Interviewer: The target is a bacterial GAF domain-containing protein: MGDALAARYQALVRTLPADAAGLHALGLALRQDFGCDRATLFLKARHGVYVAIYAEGLEDMTLAVKPGEGLAGKAVQRRAAIVSNEAPYDPDALSRLRDHYSGYETHSVMVAPIPRLLRAPEGAVQLINKLTGPFTDDDLARLSAVANGLRGLRRFCRAPAENLWDPHLHRESSDGRAPADQAVLADHREG

The starting minibinder is: MSLREFIRSRVARIRAAPEPERRRRLSRFLDELLDRVDAVMLRIDEDGNVVNVQVRVSSSRRRRR

A model of the two together, with the target as the first chain:
């Protein structure tokens, strides 16, 4: 089961177009395989920070986290997959920060690190809102296998690692999204 | 200068720049911001302007010496 999933995603990483269309195809495969509403893909950038290079529903957004911050940051720090089925009440989920701006309601999140042999994880794969019921332990094991198959994800990002902050480098091949009319918000400190 | 004032100043400088320089200023802003905070969420419109900034500073970072 897990070996077949890893092999399938490794083949997708190798064969899909190395651009935004390929990332969209990966996102669709993830949503179909796990029955969830959104997928997010993170890559390790300079200074050990992890940047979302593909985030469904947040295509105009830059999201960057250090290891240990948020579920994605904790997954890469722990080198282990994490599930949170009560995301609004989970202080580690960062869902309130993300959802407040967009109006989206995150209820369940599952994240797995994309491993590298003897090195910090290459990135992370995050799934949001399982459509029927909570994410299960079986889903978590399956996502860990998928994450092993996602080795080489950087292939989909042609910008140098120092430019991963700019969402326009990741959106230049994709359909446009209507920009938000919202004012710039002040910083939000932990509280 | 407060973090809030710092963010507003940098966002204004990004908005004032033409497209090629705007990207460079955005990259520098993110570097400066991530030296101070542990997570960043930015919304950037089709014109390259920063229209939303949210940050997180963990308790352990605040106590780190």
């Amino acid at each position: 089961m897990g070996d077949a999933l890893a092999a399938r995603y490794q083949a997708l990483v190798r064969t899909l177009p190395a651009d935004a269309a390929g990332l969209h195809a990966l996102g669709l495969a993830l949503r179909q395989d796990f029955g969830c509403d959104r997928a997010t893909l993170f890559l390790k950038a300079r200074h050990g920070v992890y940047v979302a290079i593909y985030a469904e529903g947040l295509e105009d957004m830059t999201l960057a986290v250090k290891p240990g911050e948020g579920l994605a940051g904790k997954a890469v720090q722990r080198r282990a997959a994490i599930v949170s089925n009560e995301a609004p009440y989970d202080p580690d989920a960062l869902s309130r920060l993300r959802d407040h701006y967009s109006g989206y309601e995150t209820h369940s999140v599952m994240v797995a690190p994309i491993p590298r042999l003897l090195r910090a994880p290459e990135g992370a794969v995050q799934l949001i809102n399982k459509l029927t019921g909570p994410f299960t332990d079986d889903d978590l094991a399956r996502l860990s296998a998928v994450a092993n198959g996602l080795r080489g994800l950087r292939r989909f990002c042609r910008a140098p690692a120092e430019n991963l902050w700019d969402p326009h480098l990741h959106r230049e091949s994709s359909d446009g999204r209507a920009p938000a009319d919202q004012a710039v918000l002040a910083d939000h400190r932990e509280g | 200068m407060s973090l809030r004032e710092f963010i507003r100043s940098r966002v204004a400088r990004i908005r004032a720049a033409p497209e090629p320089e705007r990207r460079r200023r955005l990259s520098r802003f993110l570097d400066e911001l991530l030296d101070r905070v542990d997570a960043v969420m930015l919304r950037i419109d089709e014109d390259g302007n920063v229209v939303n900034v949210q940050v997180r500073v963990s308790s352990s970072r605040r106590r780190r010496r």

Designer: Every structure and binding outcome here is computed, with no measurements behind it.

Interviewer: The first step is V50→Y, at a binder strand position with no steady target contact. Keep or toss?

Designer: Toss; predicted binding worsens. The variant cannot be placed reliably on the target, so the cause is unclear.

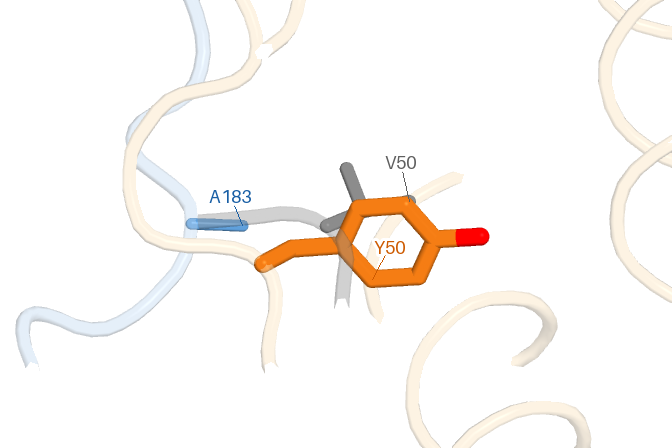
V50→Y near target A183, with the old side chain gray, the new one orange and target residues blue. Here and below, any dashes link polar atoms that lie close in one sampled model; the discussion ignores those that don't recur across predictions.

Interviewer: Next, V51→T + V57→L + R61→A. Both valines only graze the target, and binder R61 sits near the like-charged target K66. Does this bind more tightly than the baseline?

Designer: No, about as tightly, as modelled. The pose shifts, T51 brushes target Q182, and L57 and A61 make no lasting contact. Removing the charge pairing brings no net gain in this combination, so the baseline stays.

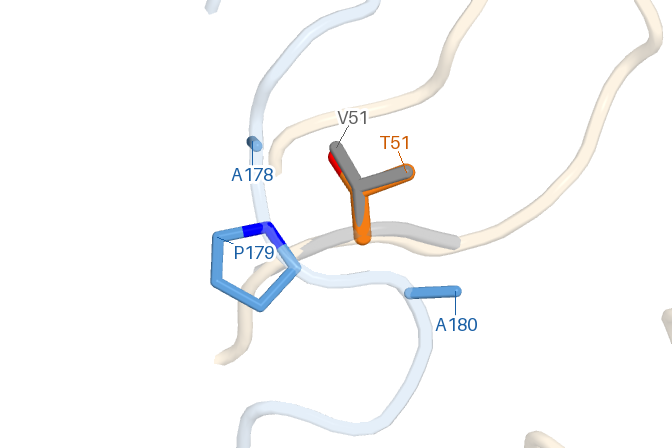
V51→T near target A178, P179 and A180, with the old binder laid onto the new pose.

Interviewer: V55→W replaces a third-strand valine that skims target H188 and R189. Is that a downgrade?

Designer: No, a predicted upgrade, and the new baseline. W55 lies against target L185, A186 and D187, with backbone hydrogen bonds to A186 and H188. Binder Q54 also engages that histidine. The broad ring probably steadies this stretch of target, helping the backbones pair.

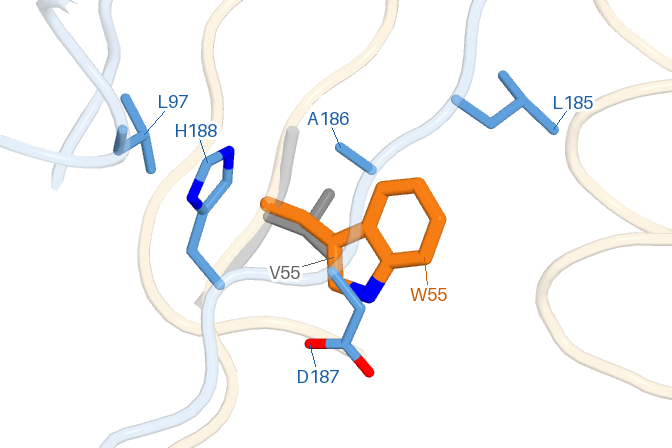
V55→W with target L97 and L185 through H188.

Interviewer: Take E46→N + V53→E + R62→L. Binder E46 has only glancing contacts. V53 pairs with the backbone of target V184 and A186 and touches L185, while R62 forms a salt bridge with target D187. True or false: binding falls below the baseline.

Designer: True, it is predicted to bind far less well, with no dependable pose. A charge beside target L185 or the loss of the salt bridge could be responsible, but the substitutions are not separated.

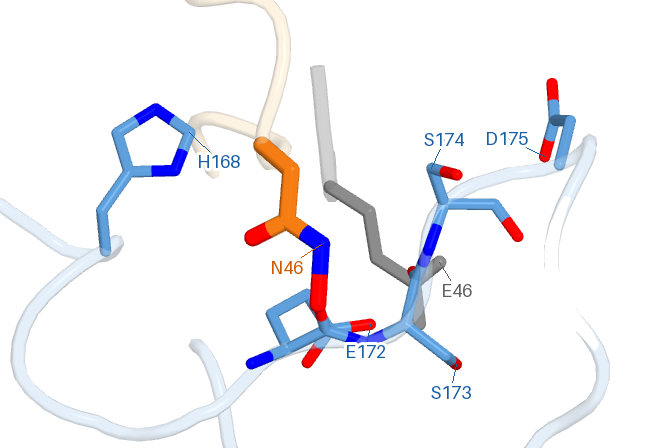
E46→N with target H168 and E172 through D175.

Interviewer: Now R15→L + D38→W + V40→F. Binder R15, D38 and V40 hydrogen-bond to the target backbone at D181, K66 and A64 respectively, and D38 also pairs with that lysine's charge. Is this a stronger binder?

Designer: No, far weaker in the prediction, and its placement is uncertain. Two bulky rings may disrupt the backbone pairing, though no single substitution can be blamed.

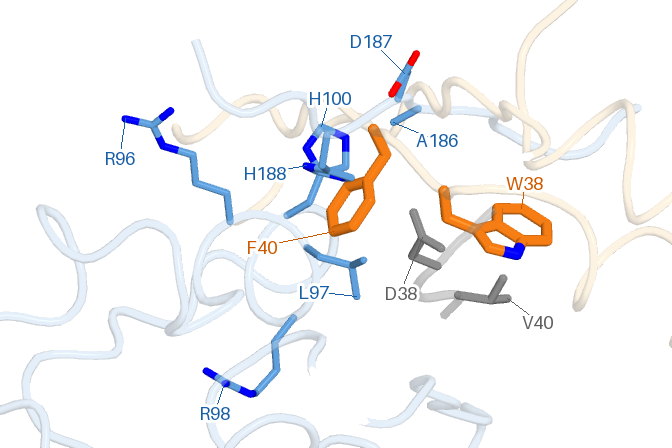
D38→W + V40→F laid onto the earlier design's pose, with target residues including L97, R98 and H188.

Interviewer: I7→M changes a first-helix residue resting on target L185. Could it cost some grip?

Designer: Yes, the modelled grip loosens. M7 still touches that leucine, but binder I44 loses its backbone bond to target D60, while other contacts appear. Branched isoleucine may hold this spot more firmly than flexible methionine.

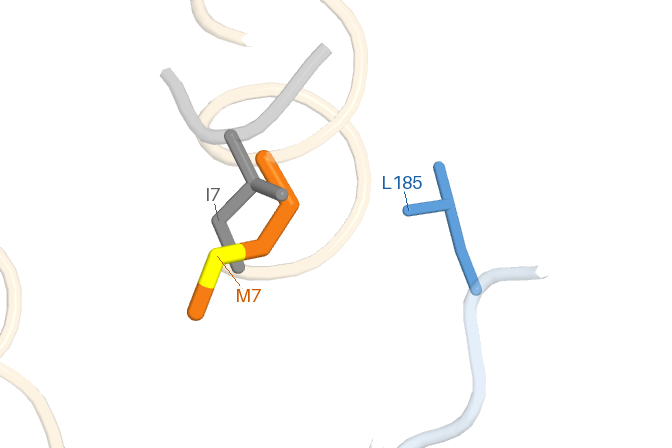
I7→M beside target L185.

Interviewer: R56→Q alters a third-strand arginine that bonds to the backbone of target P91, touches L94 and forms a salt bridge with E190. Keep or toss?

Designer: Toss; computed binding worsens. Q56 rests against target H188 and E190, but that bond and bridge are gone. Glutamine probably lacks the reach and charge needed.

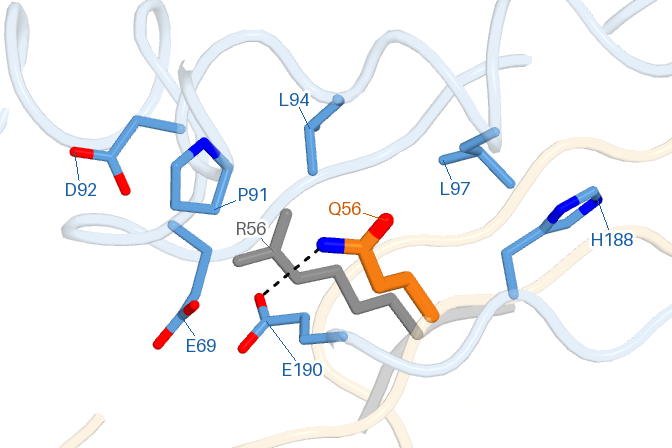
R56→Q with target residues including P91, L94, H188 and E190.

Interviewer: D47→E lengthens a binder loop residue that makes no consistent target contact. Does it bind more tightly?

Designer: No, it is expected to bind just as tightly. E47 keeps the charge and likewise finds no partner, so the baseline stands.

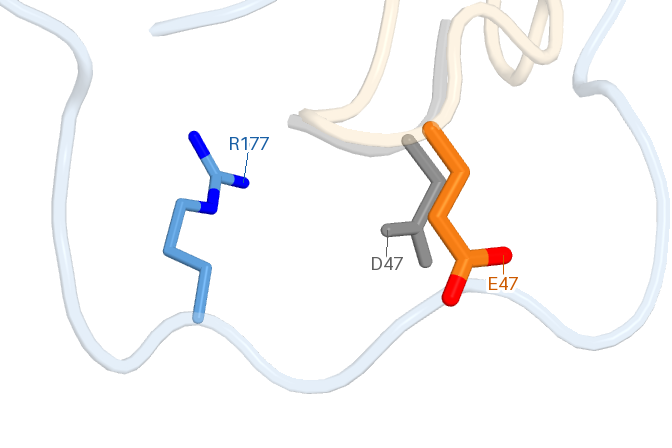
D47→E near target R177.

Interviewer: D38→G removes a loop side chain that pairs with target K66 but presses against the negative target E69. Should we consider it a downgrade?

Designer: No, a predicted upgrade, and it joins the baseline. G38 keeps the backbone bond to target K66, and binder L34 now leans on that lysine. Relief from repulsion, or glycine's backbone freedom, may outweigh the lost salt bridge.

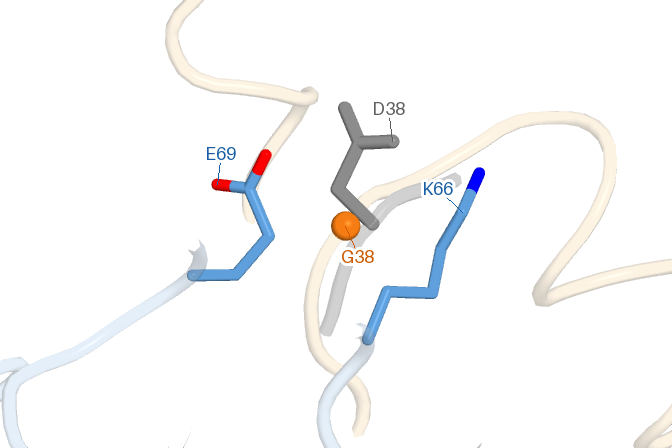
D38→G with target K66 and E69.

Interviewer: Consider V51→T + W55→V + S59→E. Binder V51 now pairs with the backbone of target V184, W55 covers target L185 through D187, and S59 bonds to target E69. True or false: this binds less well.

Designer: True, by prediction. T51 and V55 make only faint contact, and E59 lies near the like-charged target D92. Losing tryptophan probably matters, given its earlier benefit alone, though the others may contribute.

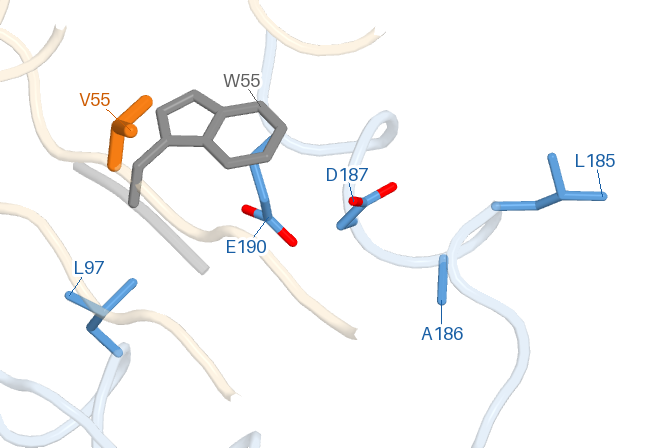
W55→V with target L97, L185, A186, D187 and E190.

Interviewer: What about L26→A + L30→A + A39→V? In the binder's second helix, L26 has no stable target contact and L30 touches target W165. First-strand A39 touches target L94. Is the variant stronger?

Designer: Yes, stronger as computed, and all three carry forward. A30 still meets target W165, while V39 reaches target V65 and E69 as well as L94. Valine suits strands and plausibly fills this space better, but its share cannot be isolated.

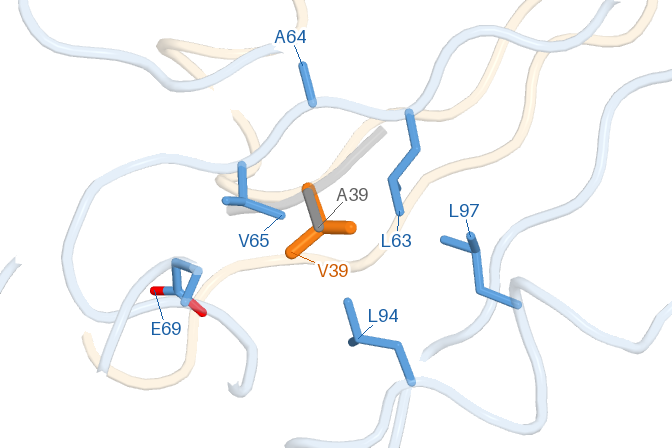
A39→V with target residues including V65, E69 and L94.

Interviewer: L34→M changes a second-helix leucine nestled among target V49, A64, V65, K66 and W165. Could the grip suffer?

Designer: No, the predicted grip stays as before. M34 keeps most of those neighbours, and gains elsewhere seem to offset two lost salt bridges. Either hydrophobic side chain appears to fit; the baseline retains leucine.

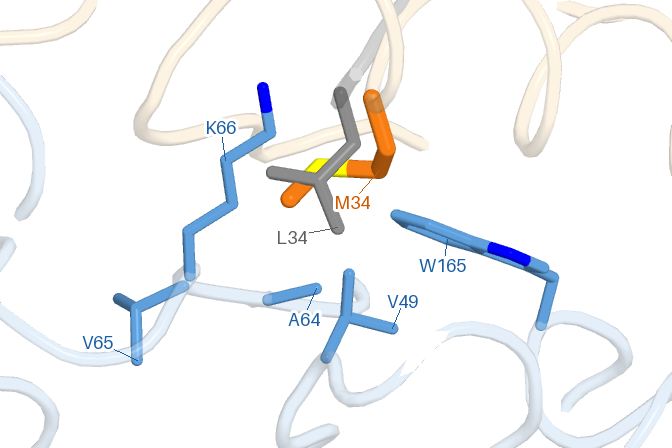
L34→M with target V49, A64, V65, K66 and W165.

Interviewer: N52→Y replaces a binder loop residue lying against target M61 and Y101. Keep or toss?

Designer: Toss; modelled binding worsens. Y52 keeps both contacts and adds target V184, but contacts elsewhere reshuffle, and binder D35 loses its salt bridge to target K66. The larger ring may nudge the binder out of its preferred seating.

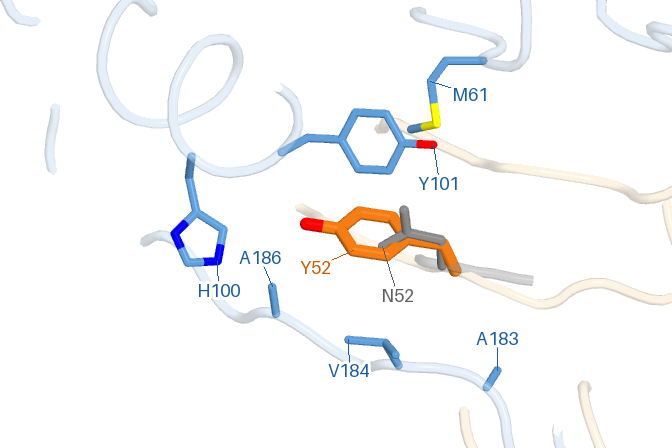
N52→Y with target residues including M61, Y101 and V184.

Interviewer: R23→H swaps out a second-helix arginine that forms a salt bridge with target D166. Is binding tighter?

Designer: No, it is predicted to be about as tight, so arginine stays. H23 has no steady target partner, suggesting that the bridge contributes little.

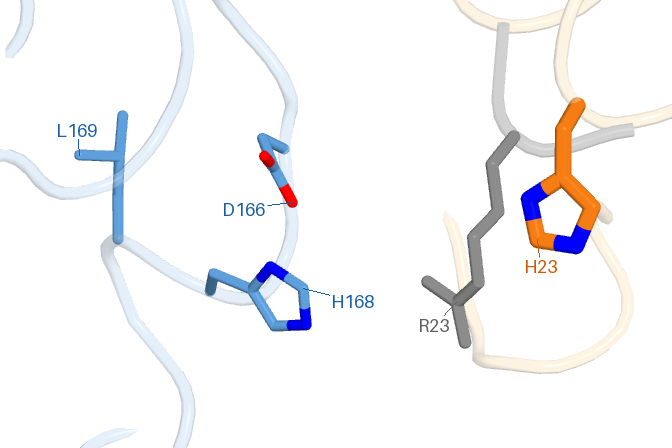
R23→H with target D166, H168 and L169.

Interviewer: Then L42→M + N52→Y + S58→T. Binder L42 pairs with the backbone of target T62 and touches W165, N52 meets target M61 and Y101, and S58 grazes target E69. Is this a downgrade?

Designer: Yes, a predicted downgrade. M42 keeps the backbone bond but loses target W165, Y52 keeps both neighbours, and T58 makes only light contact. Tyrosine already fares worse alone, so the other two substitutions need not be at fault.

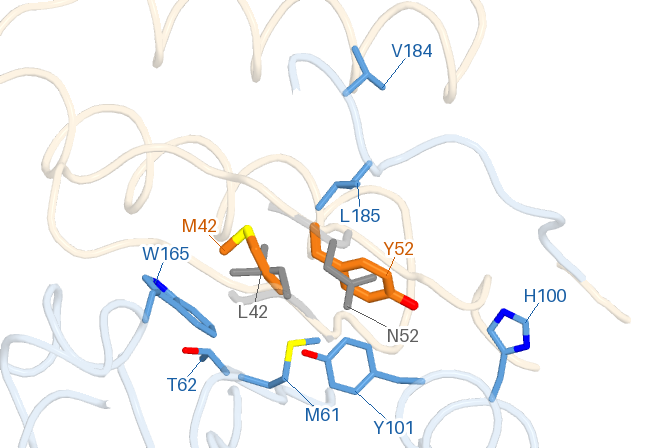
N52→Y + L42→M with target residues including M61, T62, Y101 and W165.

Interviewer: Which design comes out best?

Designer: The one carrying L26→A + L30→A + D38→G + A39→V + V55→W, predicted to bind far better than the start, with a confidently modelled interface: MSLREFIRSRVARIRAAPEPERRRRASRFADELLDRVGVVMLRIDEDGNVVNVQWRVSSSRRRRR

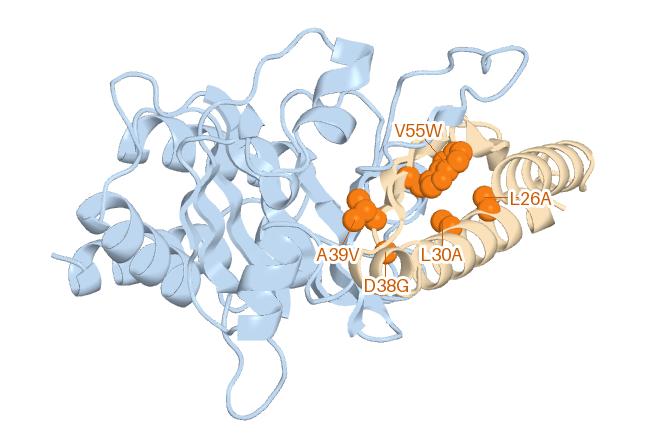
The final complex, with the target pale blue, the binder pale orange and side chains that differ from the start as orange spheres.

Interviewer: What does this target want from a binder?

Designer: The predictions favor two stretches of backbone pairing: binder G38, V40 and L42 along target K66, A64 and T62, and binder V53 and W55 along target V184, A186 and H188.

Around these, they favor tryptophan at binder position 55, arginine at 56, isoleucine over methionine at 7, and glycine over aspartate at 38. Leucine or methionine at 34 covers the hydrophobic patch at target V49, V65 and W165. Valine at 39 looks useful, though it only appears together with alanines at 26 and 30.

They disfavor tyrosine at binder positions 50 and 52, and glutamine at 56. Less certainly, since the evidence comes from combined substitutions, they argue against a charge at 53 and bulky rings at 38 and 40.